A binder for this site on an Actinomycetes TfoX N-terminal domain-containing protein has to cover a nonpolar patch while accommodating the charges around it. The surface is mostly helical, with leucines and aromatic rings close to both acidic and basic side chains, which are costly to bury without a partner.

Target sequence: MKAHNPHELLARLNEIAAGLPFEVTTRPMMGGFIGYADGKVFVSISSGGLGVKLLPADQERALARPGATRMRHSADQPYSKTYITLSDKDIADDDVLTEWLLLAAKTAPAPKPRKKS

The starting binder is a 124-residue nanobody: QVQLQESGGGLVQAGGSLRLSCAASGRILSAAPMGWFRQAPGKEREFVAAVRSVSGSTYYADSVKGRFTISRDNAKNTVFLQMNSLKPEDTAVYYCAGDLAPFSLTPPEDYDYWGKGTQVTVSS

Structure prediction before any mutation:
């Protein structure tokens, strides 16, 4: 099991952020960082990796991708219902990481949303 | 709102060329992958070409490699398909498609946003 350096993940996020069509800001949190897209939470960084917050309709397709898993801050904590942790391979690929971040920045639809299918 | 609008279709003789354009509205698509699909009468919609925004990497169906070129102007949020050496088998409605994270570029079901299509007819 590989532990991540949250500062390295933050630097990676900031490297990609310059090309995104929204403003990325981050704040330190215990054990890592929280990332915001135009002020809305979309990313969580910890020693467990880089997680992106997805709408429910997007989670099924995202979890089908190899190495993607629901985020967990530690073995004794419940899995996140909304955050999906990216594989190291996806974090290293500029195109794929950008696509993950775009998906995470997607604005939730109105209160009666329907799943994409 | 995200909208895709194709243009440039028409009738052309075999061996000729056409250039398709797809104008995408919506700021979120400016960094997203985009592609072209086509559908001939009685056939399923099939992948033609795709281009990624960040790397500019291009991907082609085997049937069009060497003849078609996809390109992208990110400043204008516009995708082009240059079609050379056209054959009657290329006759189809051509659709522009986009998605925030298709992950796999070739299945049409991975794309959320579609244009209305433009007809390309290649006469022999």
């Amino acid at each position: 099991m590989k532990a991540h350096n949250p500062h390295e993940l933050l630097a990676r996020l900031n490297e990609i952020a310059a090309g995104l069509p929204f403003e990325v800001t981050t704040r330190p949190m215990m054990g890592g960082f929280i990332g915001y897209a135009d002020g809305k939470v979309f990313v969580s960084i910890s020693s467990g990796g880089l997680g992106v917050k997805l709408l429910p309709a997007d989670q099924e397709r995202a979890l089908a991708r190899p190495g993607a898993t629901r985020m967990r801050h530690s073995a004794d904590q419940p899995y996140s219902k909304t955050y999906i942790t990216l594989s190291d391979k996806d974090i290293a690929d500029d195109d794929v990481l950008t696509e993950w971040l775009l998906l995470a920045a997607k604005t939730a639809p109105a209160p009666k949303p329907r799943k994409k299918s | 709102q995200v909208q895709l609008q194709e243009s440039g279709g028409g009738l052309v003789q075999a061996g000729g060329s056409l250039r398709l354009s797809c104008a995408a509205s919506g700021r979120i698509l400016s960094a997203a992958p985009m592609g072209w699909f086509r559908q001939a009468p009685g056939k399923e919609r099939e992948f033609v070409a795709a281009v990624r925004s960040v790397s500019g990497s291009t991907y082609y169906a085997d049937s069009v490699k060497g003849r078609f070129t996809i390109s992208r102007d990110n400043a204008k949020n516009t995708v082009f398909l240059q079609m050379n050496s056209l054959k009657p088998e290329d006759t189809a409605v051509y659709y522009c498609a986009g998605d925030l994270a298709p992950f796999s570029l070739t299945p049409p079901e991975d794309y959320d946003y579609w244009g209305k299509g433009t007809q390309v007819t290649v006469s022999s």

Numbering runs sequentially along each chain and follows no antibody scheme. All structures and binding outcomes here are computed, and none is measured. Each round modifies the baseline, meaning the best design so far.

## Round 1: Pro33 to Asn

In this binder, changing Pro33 to Asn sharply reduces predicted binding. The CDR1 proline rests against target Glu99, whereas the variant has no reliable placement on the target. The ring may supply packing or backbone rigidity that asparagine lacks. Pro33 stays.

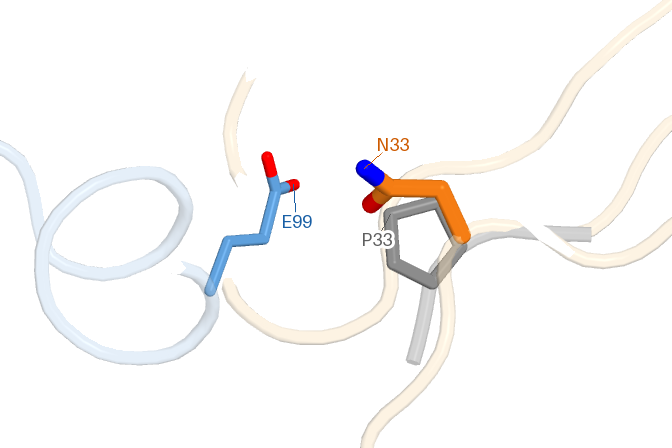
Pro33 to Asn near target Glu99, overlaid on the earlier pose, with the old side chain gray, the new one orange and the target blue. Throughout, dashed lines are the polar contacts of just the one model drawn; the text goes by what most predictions agree on, which may be fewer bonds.

## Round 2: Arg52 to Lys, Leu100 to Ile, Ala101 to Gly

What Arg52 to Lys, Leu100 to Ile and Ala101 to Gly together do to predicted binding is strengthen it. In CDR2, Lys52 preserves the salt bridge to target Glu99 and the packing against target Asp95. In CDR3, Ile100 still covers target Leu102, Leu103 and Lys106, while Gly101 only grazes target Glu99 and Leu103, where alanine sits snugly.

Binder Pro102 now meets target Arg65 and Glu99, though binder Asp99 loses its salt bridge to target Arg61, and binder Ile28 trades target Phe22 for Lys106. CDR3 may settle more comfortably, but no single change can take the credit. All three enter the baseline.

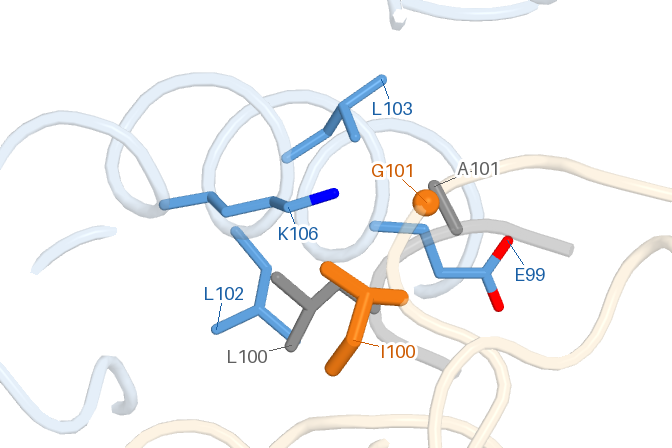
Leu100 to Ile and Ala101 to Gly beside target Glu99, Leu102, Leu103 and Lys106.

## Round 3: Leu105 to Pro

Next to the baseline, the Leu105 to Pro variant is predicted to bind far worse. This CDR3 leucine has no consistent contact with the target, so lost contacts do not explain why the variant fails to dock convincingly. Proline may distort the loop by restricting its backbone. Leu105 is kept.

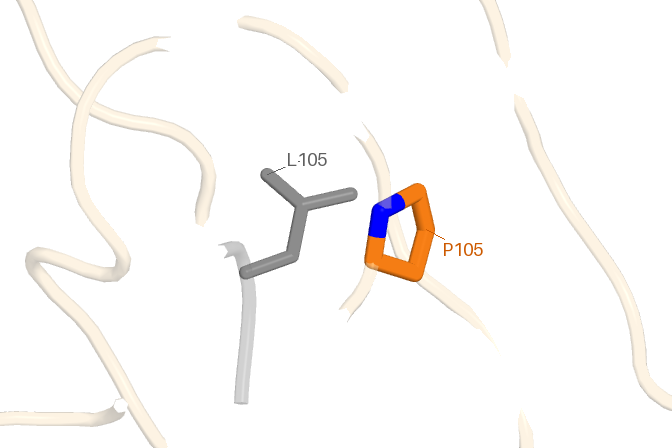
Leu105 to Pro, with no target residue near enough to draw.

## Round 4: Arg27 to Lys, Val54 to Ser, Ile100 to Leu

The mutant combining Arg27 to Lys, Val54 to Ser and Ile100 to Leu is computed to be strongly affinity-reducing. In the baseline, Arg27 in CDR1 hydrogen-bonds to the backbone of target Pro21, Val54 in CDR2 lies against target Asp95 and Thr98, and Ile100 covers the target leucines. The variant yields no dependable complex. Leucine at 100 is tolerated in the starting binder, which casts suspicion on the other two changes without proving either responsible. None is adopted.

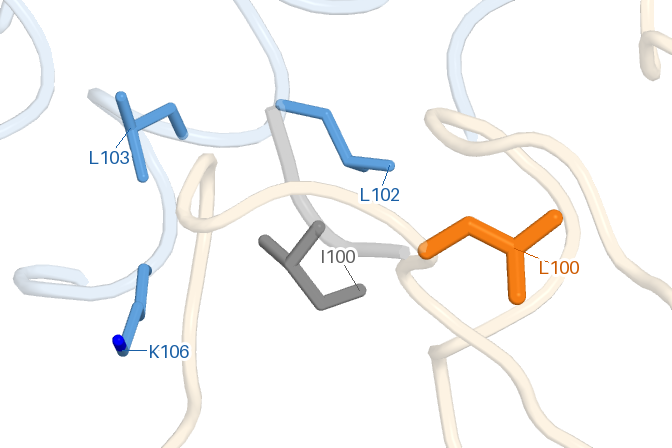
Ile100 to Leu, overlaid on the earlier pose, with target Leu102, Leu103 and Lys106.

## Round 5: Gly101 to Leu

With Gly101 to Leu, the design underperforms the baseline by a wide predicted margin. Leucine presses against target Leu103, which glycine only brushes, but binder Ala31 loses contact with target Pro21. Extra bulk in CDR3 may therefore disturb how CDR1 sits. Gly101 remains.

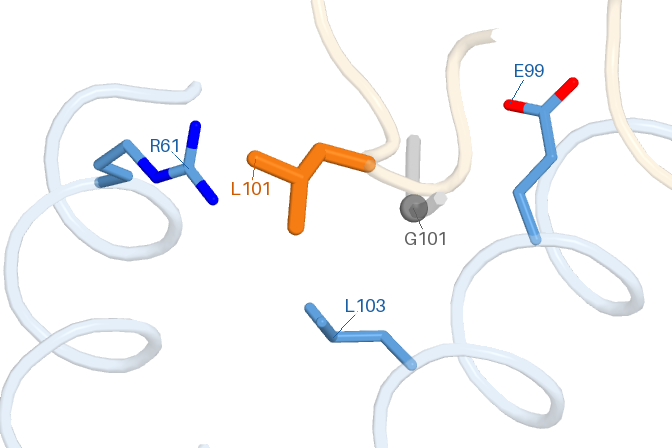
Gly101 to Leu among target Arg61, Glu99 and Leu103.

## Round 6: Ala31 to Asp

Changing Ala31 to Asp greatly reduces this binder's modelled binding. The CDR1 alanine tucks against target Pro21 and Leu102, and with aspartate no credible binding arrangement emerges. A carboxylate would probably shed water here without finding a polar partner. The baseline keeps Ala31.

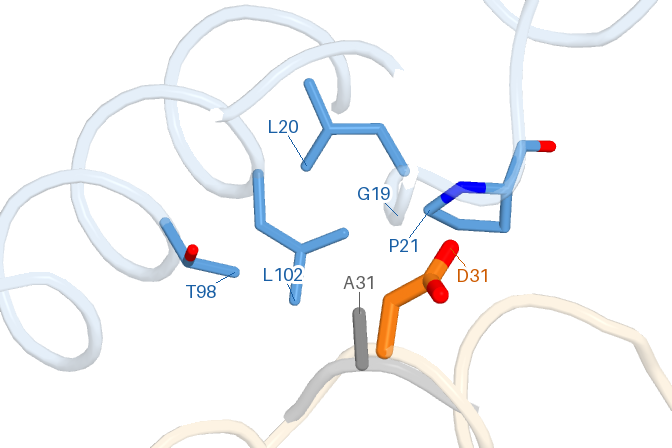
Ala31 to Asp, overlaid on the earlier pose, near target Pro21, Thr98 and Leu102.

## Round 7: Pro33 to Tyr, Ile100 to Val, Gly101 to Asp

The expected effect of Pro33 to Tyr, Ile100 to Val and Gly101 to Asp is to weaken binding severely. The baseline residues lie along the target helix from Glu99 to Lys106, and the variant cannot be placed with confidence. Losing the proline, shortening the nonpolar side chain and putting an acid near target Glu99 could each contribute. All three are dropped.

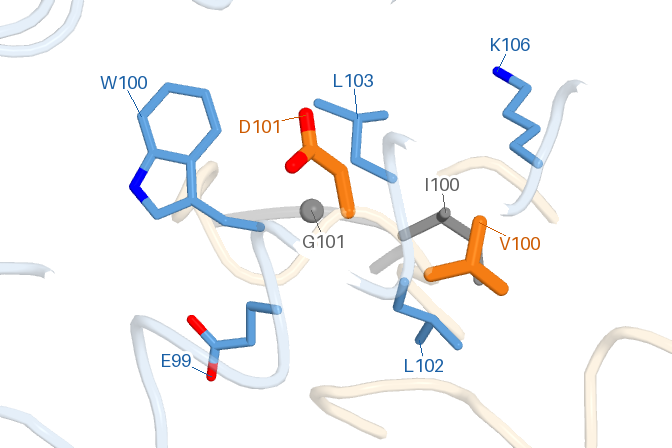
Ile100 to Val and Gly101 to Asp, overlaid on the earlier pose, along target Glu99, Leu102, Leu103 and Lys106.

## Round 8: Ser53 to Tyr

Compared with the baseline, the Ser53 to Tyr variant is predicted to bind better. The CDR2 serine hardly reaches target Asp95, whereas tyrosine hydrogen-bonds to the backbone of target Gly19. Binder Ile28 also gains packing against target Phe22 and Ala105. The longer side chain seems to provide an anchor beyond serine's reach, and Tyr53 joins the baseline.

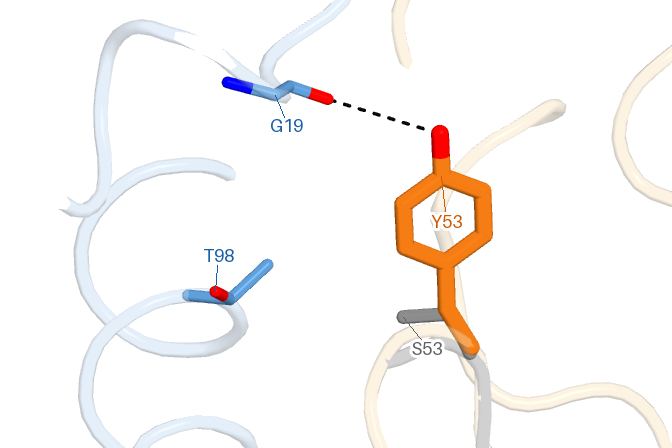
Ser53 to Tyr with target Gly19 and Thr98.

## Round 9: Arg27 to Ile, Ile28 to Phe, Pro102 to Glu

The mutant carrying Arg27 to Ile, Ile28 to Phe and Pro102 to Glu has much lower predicted affinity. In the current baseline, Arg27 forms a salt bridge with target Asp38, and Ile28 nestles among target Phe22, Leu102, Ala105 and Lys106. Binder Pro102 rests on target Glu99 and Trp100, and its backbone hydrogen-bonds to target Arg65. The variant has no trustworthy pose, and the effects on CDR1 and CDR3 cannot be separated. The baseline stands.

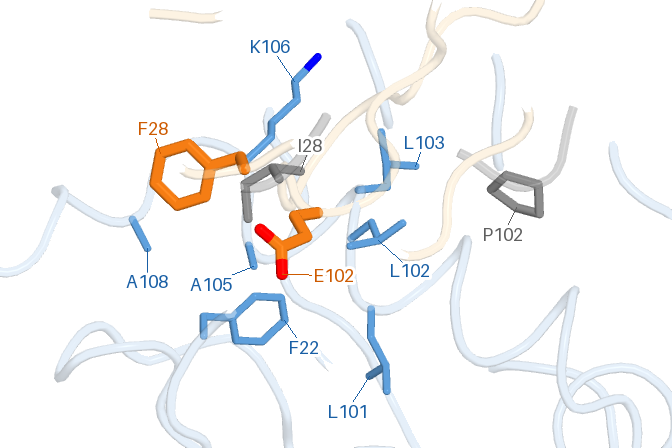
Pro102 to Glu and Ile28 to Phe, overlaid on the earlier pose, with target residues including Phe22, Leu102 and Ala105.

## Round 10: Gly101 to Arg

Gly101 to Arg falls far short of the baseline in predicted binding. Where glycine makes little contact, arginine lies against target Arg61 and brings its positive charge close to both that residue and target Lys106. Binder Phe103 gains contact with target Ala62 and Arg65, but binder Ile100 loses target Leu102 and Leu103. Since neutral leucine also fares badly, bulk is the likely shared problem, with repulsion adding to it. Glycine stays.

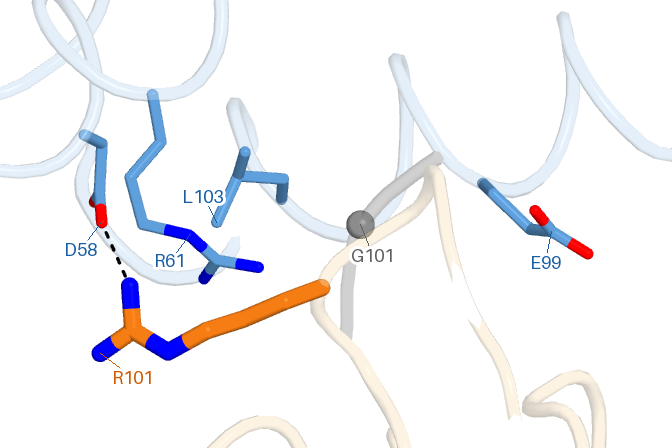
Gly101 to Arg near target Asp58, Arg61, Glu99 and Leu103.

## Round 11: Ser55 to Leu

In this binder, Ser55 to Leu cuts computed binding steeply. The CDR2 serine hydrogen-bonds to target Asp95 through both backbone and side chain, while the variant finds no convincing position. Leucine has no hydroxyl to offer the carboxylate, a plausible cause. Ser55 is retained.

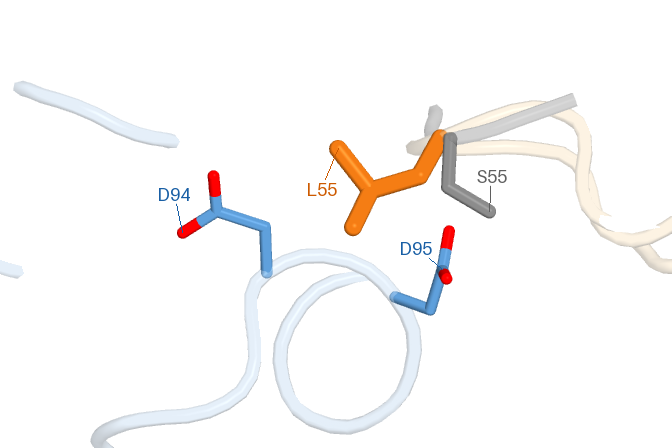
Ser55 to Leu, overlaid on the earlier pose, beside target Asp94 and Asp95.

## Round 12: Pro33 to Lys

What Pro33 to Lys does to modelled binding is weaken it greatly. Lysine keeps the packing against target Glu99 and even adds a salt bridge to it, so the contacts do not account for the result. Together with the asparagine variant, this suggests that proline's compact shape or rigidity matters more than a charge pair. Pro33 remains.

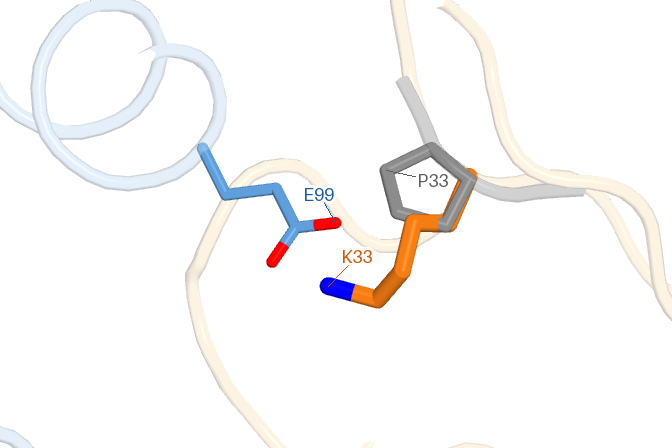
Pro33 to Lys beside target Glu99.

## Round 13: Arg27 to Ser

Next to the baseline, the Arg27 to Ser variant is expected to bind worse. Arginine pairs with target Asp38 and hydrogen-bonds to the backbone of target Ala108 and Pro109, while serine merely skims target Pro21. Binder Ile28 also loses target Phe22. New packing between binder Val54 and target Asp94 apparently cannot replace arginine's reach and charge. Arg27 is kept.

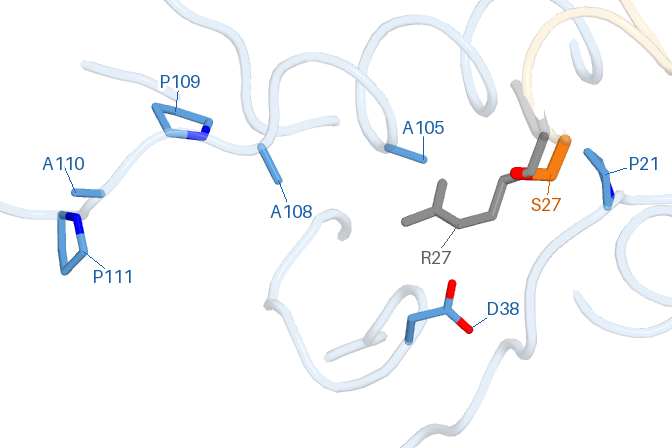
Arg27 to Ser with target residues including Pro21, Asp38, Ala108 and Pro109.

## Round 14: Val54 to Leu, Pro102 to Arg, Phe103 to Trp

The combination of Val54 to Leu, Pro102 to Arg and Phe103 to Trp is predicted to be strongly affinity-reducing. The binder shifts, and Leu54 only grazes target Thr98, on which valine rests. Arg102 loses proline's hold on target Arg65, Glu99 and Trp100. Trp103 meets target Ala62, Arg65 and Trp100 instead of Arg61 and Leu103. The larger side chains may not fit the earlier arrangement, though none is tested alone. The baseline is unchanged.

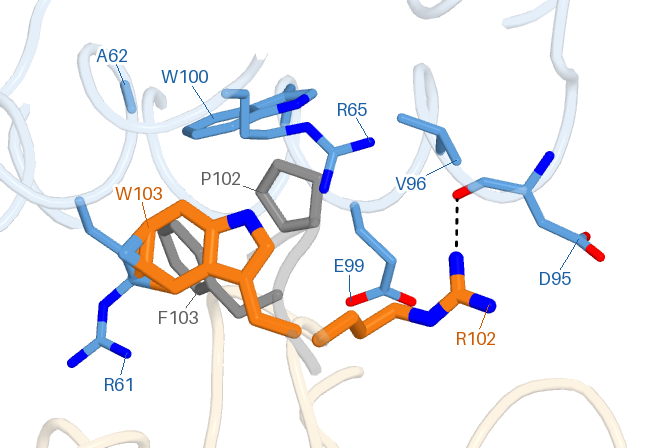
Phe103 to Trp and Pro102 to Arg near target Arg61, Ala62, Arg65, Glu99 and Trp100.

## Round 15: Asp99 to Leu

With Asp99 to Leu, the design outperforms the baseline in predicted binding. Both side chains at this CDR3 position make only marginal contact with target Arg61, so contacts leave the gain unexplained. One possibility is that aspartate, without its original salt bridge, is an unpaired charge that is better removed. Leu99 is carried forward.

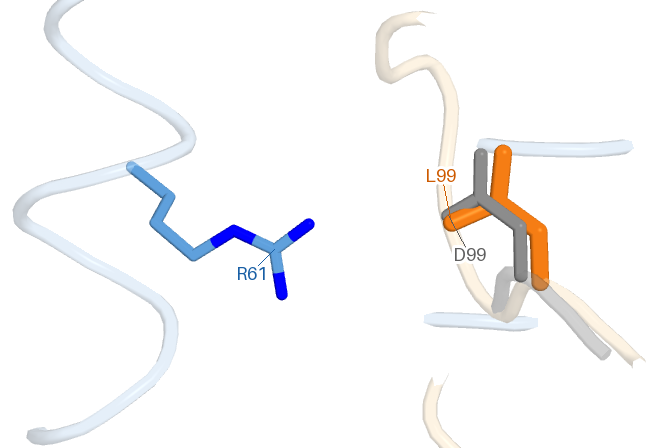
Asp99 to Leu beside target Arg61.

## What the target asks of a binder

The best design carries Arg52 to Lys, Ser53 to Tyr, Asp99 to Leu, Leu100 to Ile and Ala101 to Gly. It has a confidently modelled interface and is predicted to bind far better than the start.

Final sequence: QVQLQESGGGLVQAGGSLRLSCAASGRILSAAPMGWFRQAPGKEREFVAAVKYVSGSTYYADSVKGRFTISRDNAKNTVFLQMNSLKPEDTAVYYCAGLIGPFSLTPPEDYDYWGKGTQVTVSS

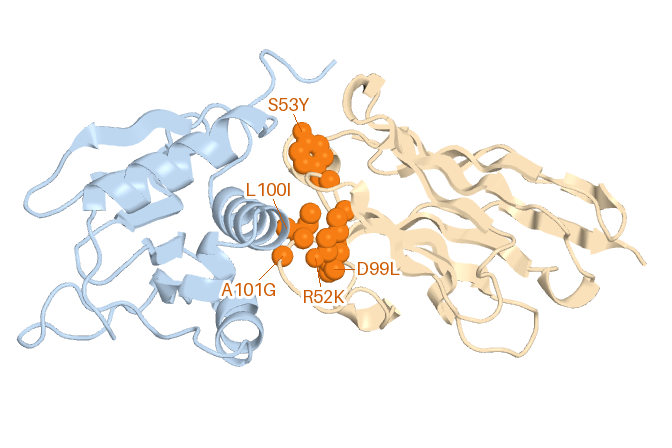
The final complex, with the target pale blue, the binder pale orange and side chains that differ from the start as orange spheres.

The predictions favor nonpolar cover over target Pro21, Phe22, Leu102 and Leu103, supplied by binder Ile28, Ala31, Ile100 and Phe103. Around it, they favor polar groups with definite partners: binder Arg27 with target Asp38, binder Lys52 with target Glu99, binder Ser55 with target Asp95, and binder Tyr53 with the backbone of target Gly19. They also favor proline at binder position 33, a very small residue at 101 and leucine over aspartate at 99. Binder Pro102 is well seated, although it is only ever changed alongside other residues.

The changes to avoid in the binder are an acid at 31, bulk at 101, proline at 105, and the loss of Pro33, the Ser55 hydroxyl or the long, charged side chain at 27.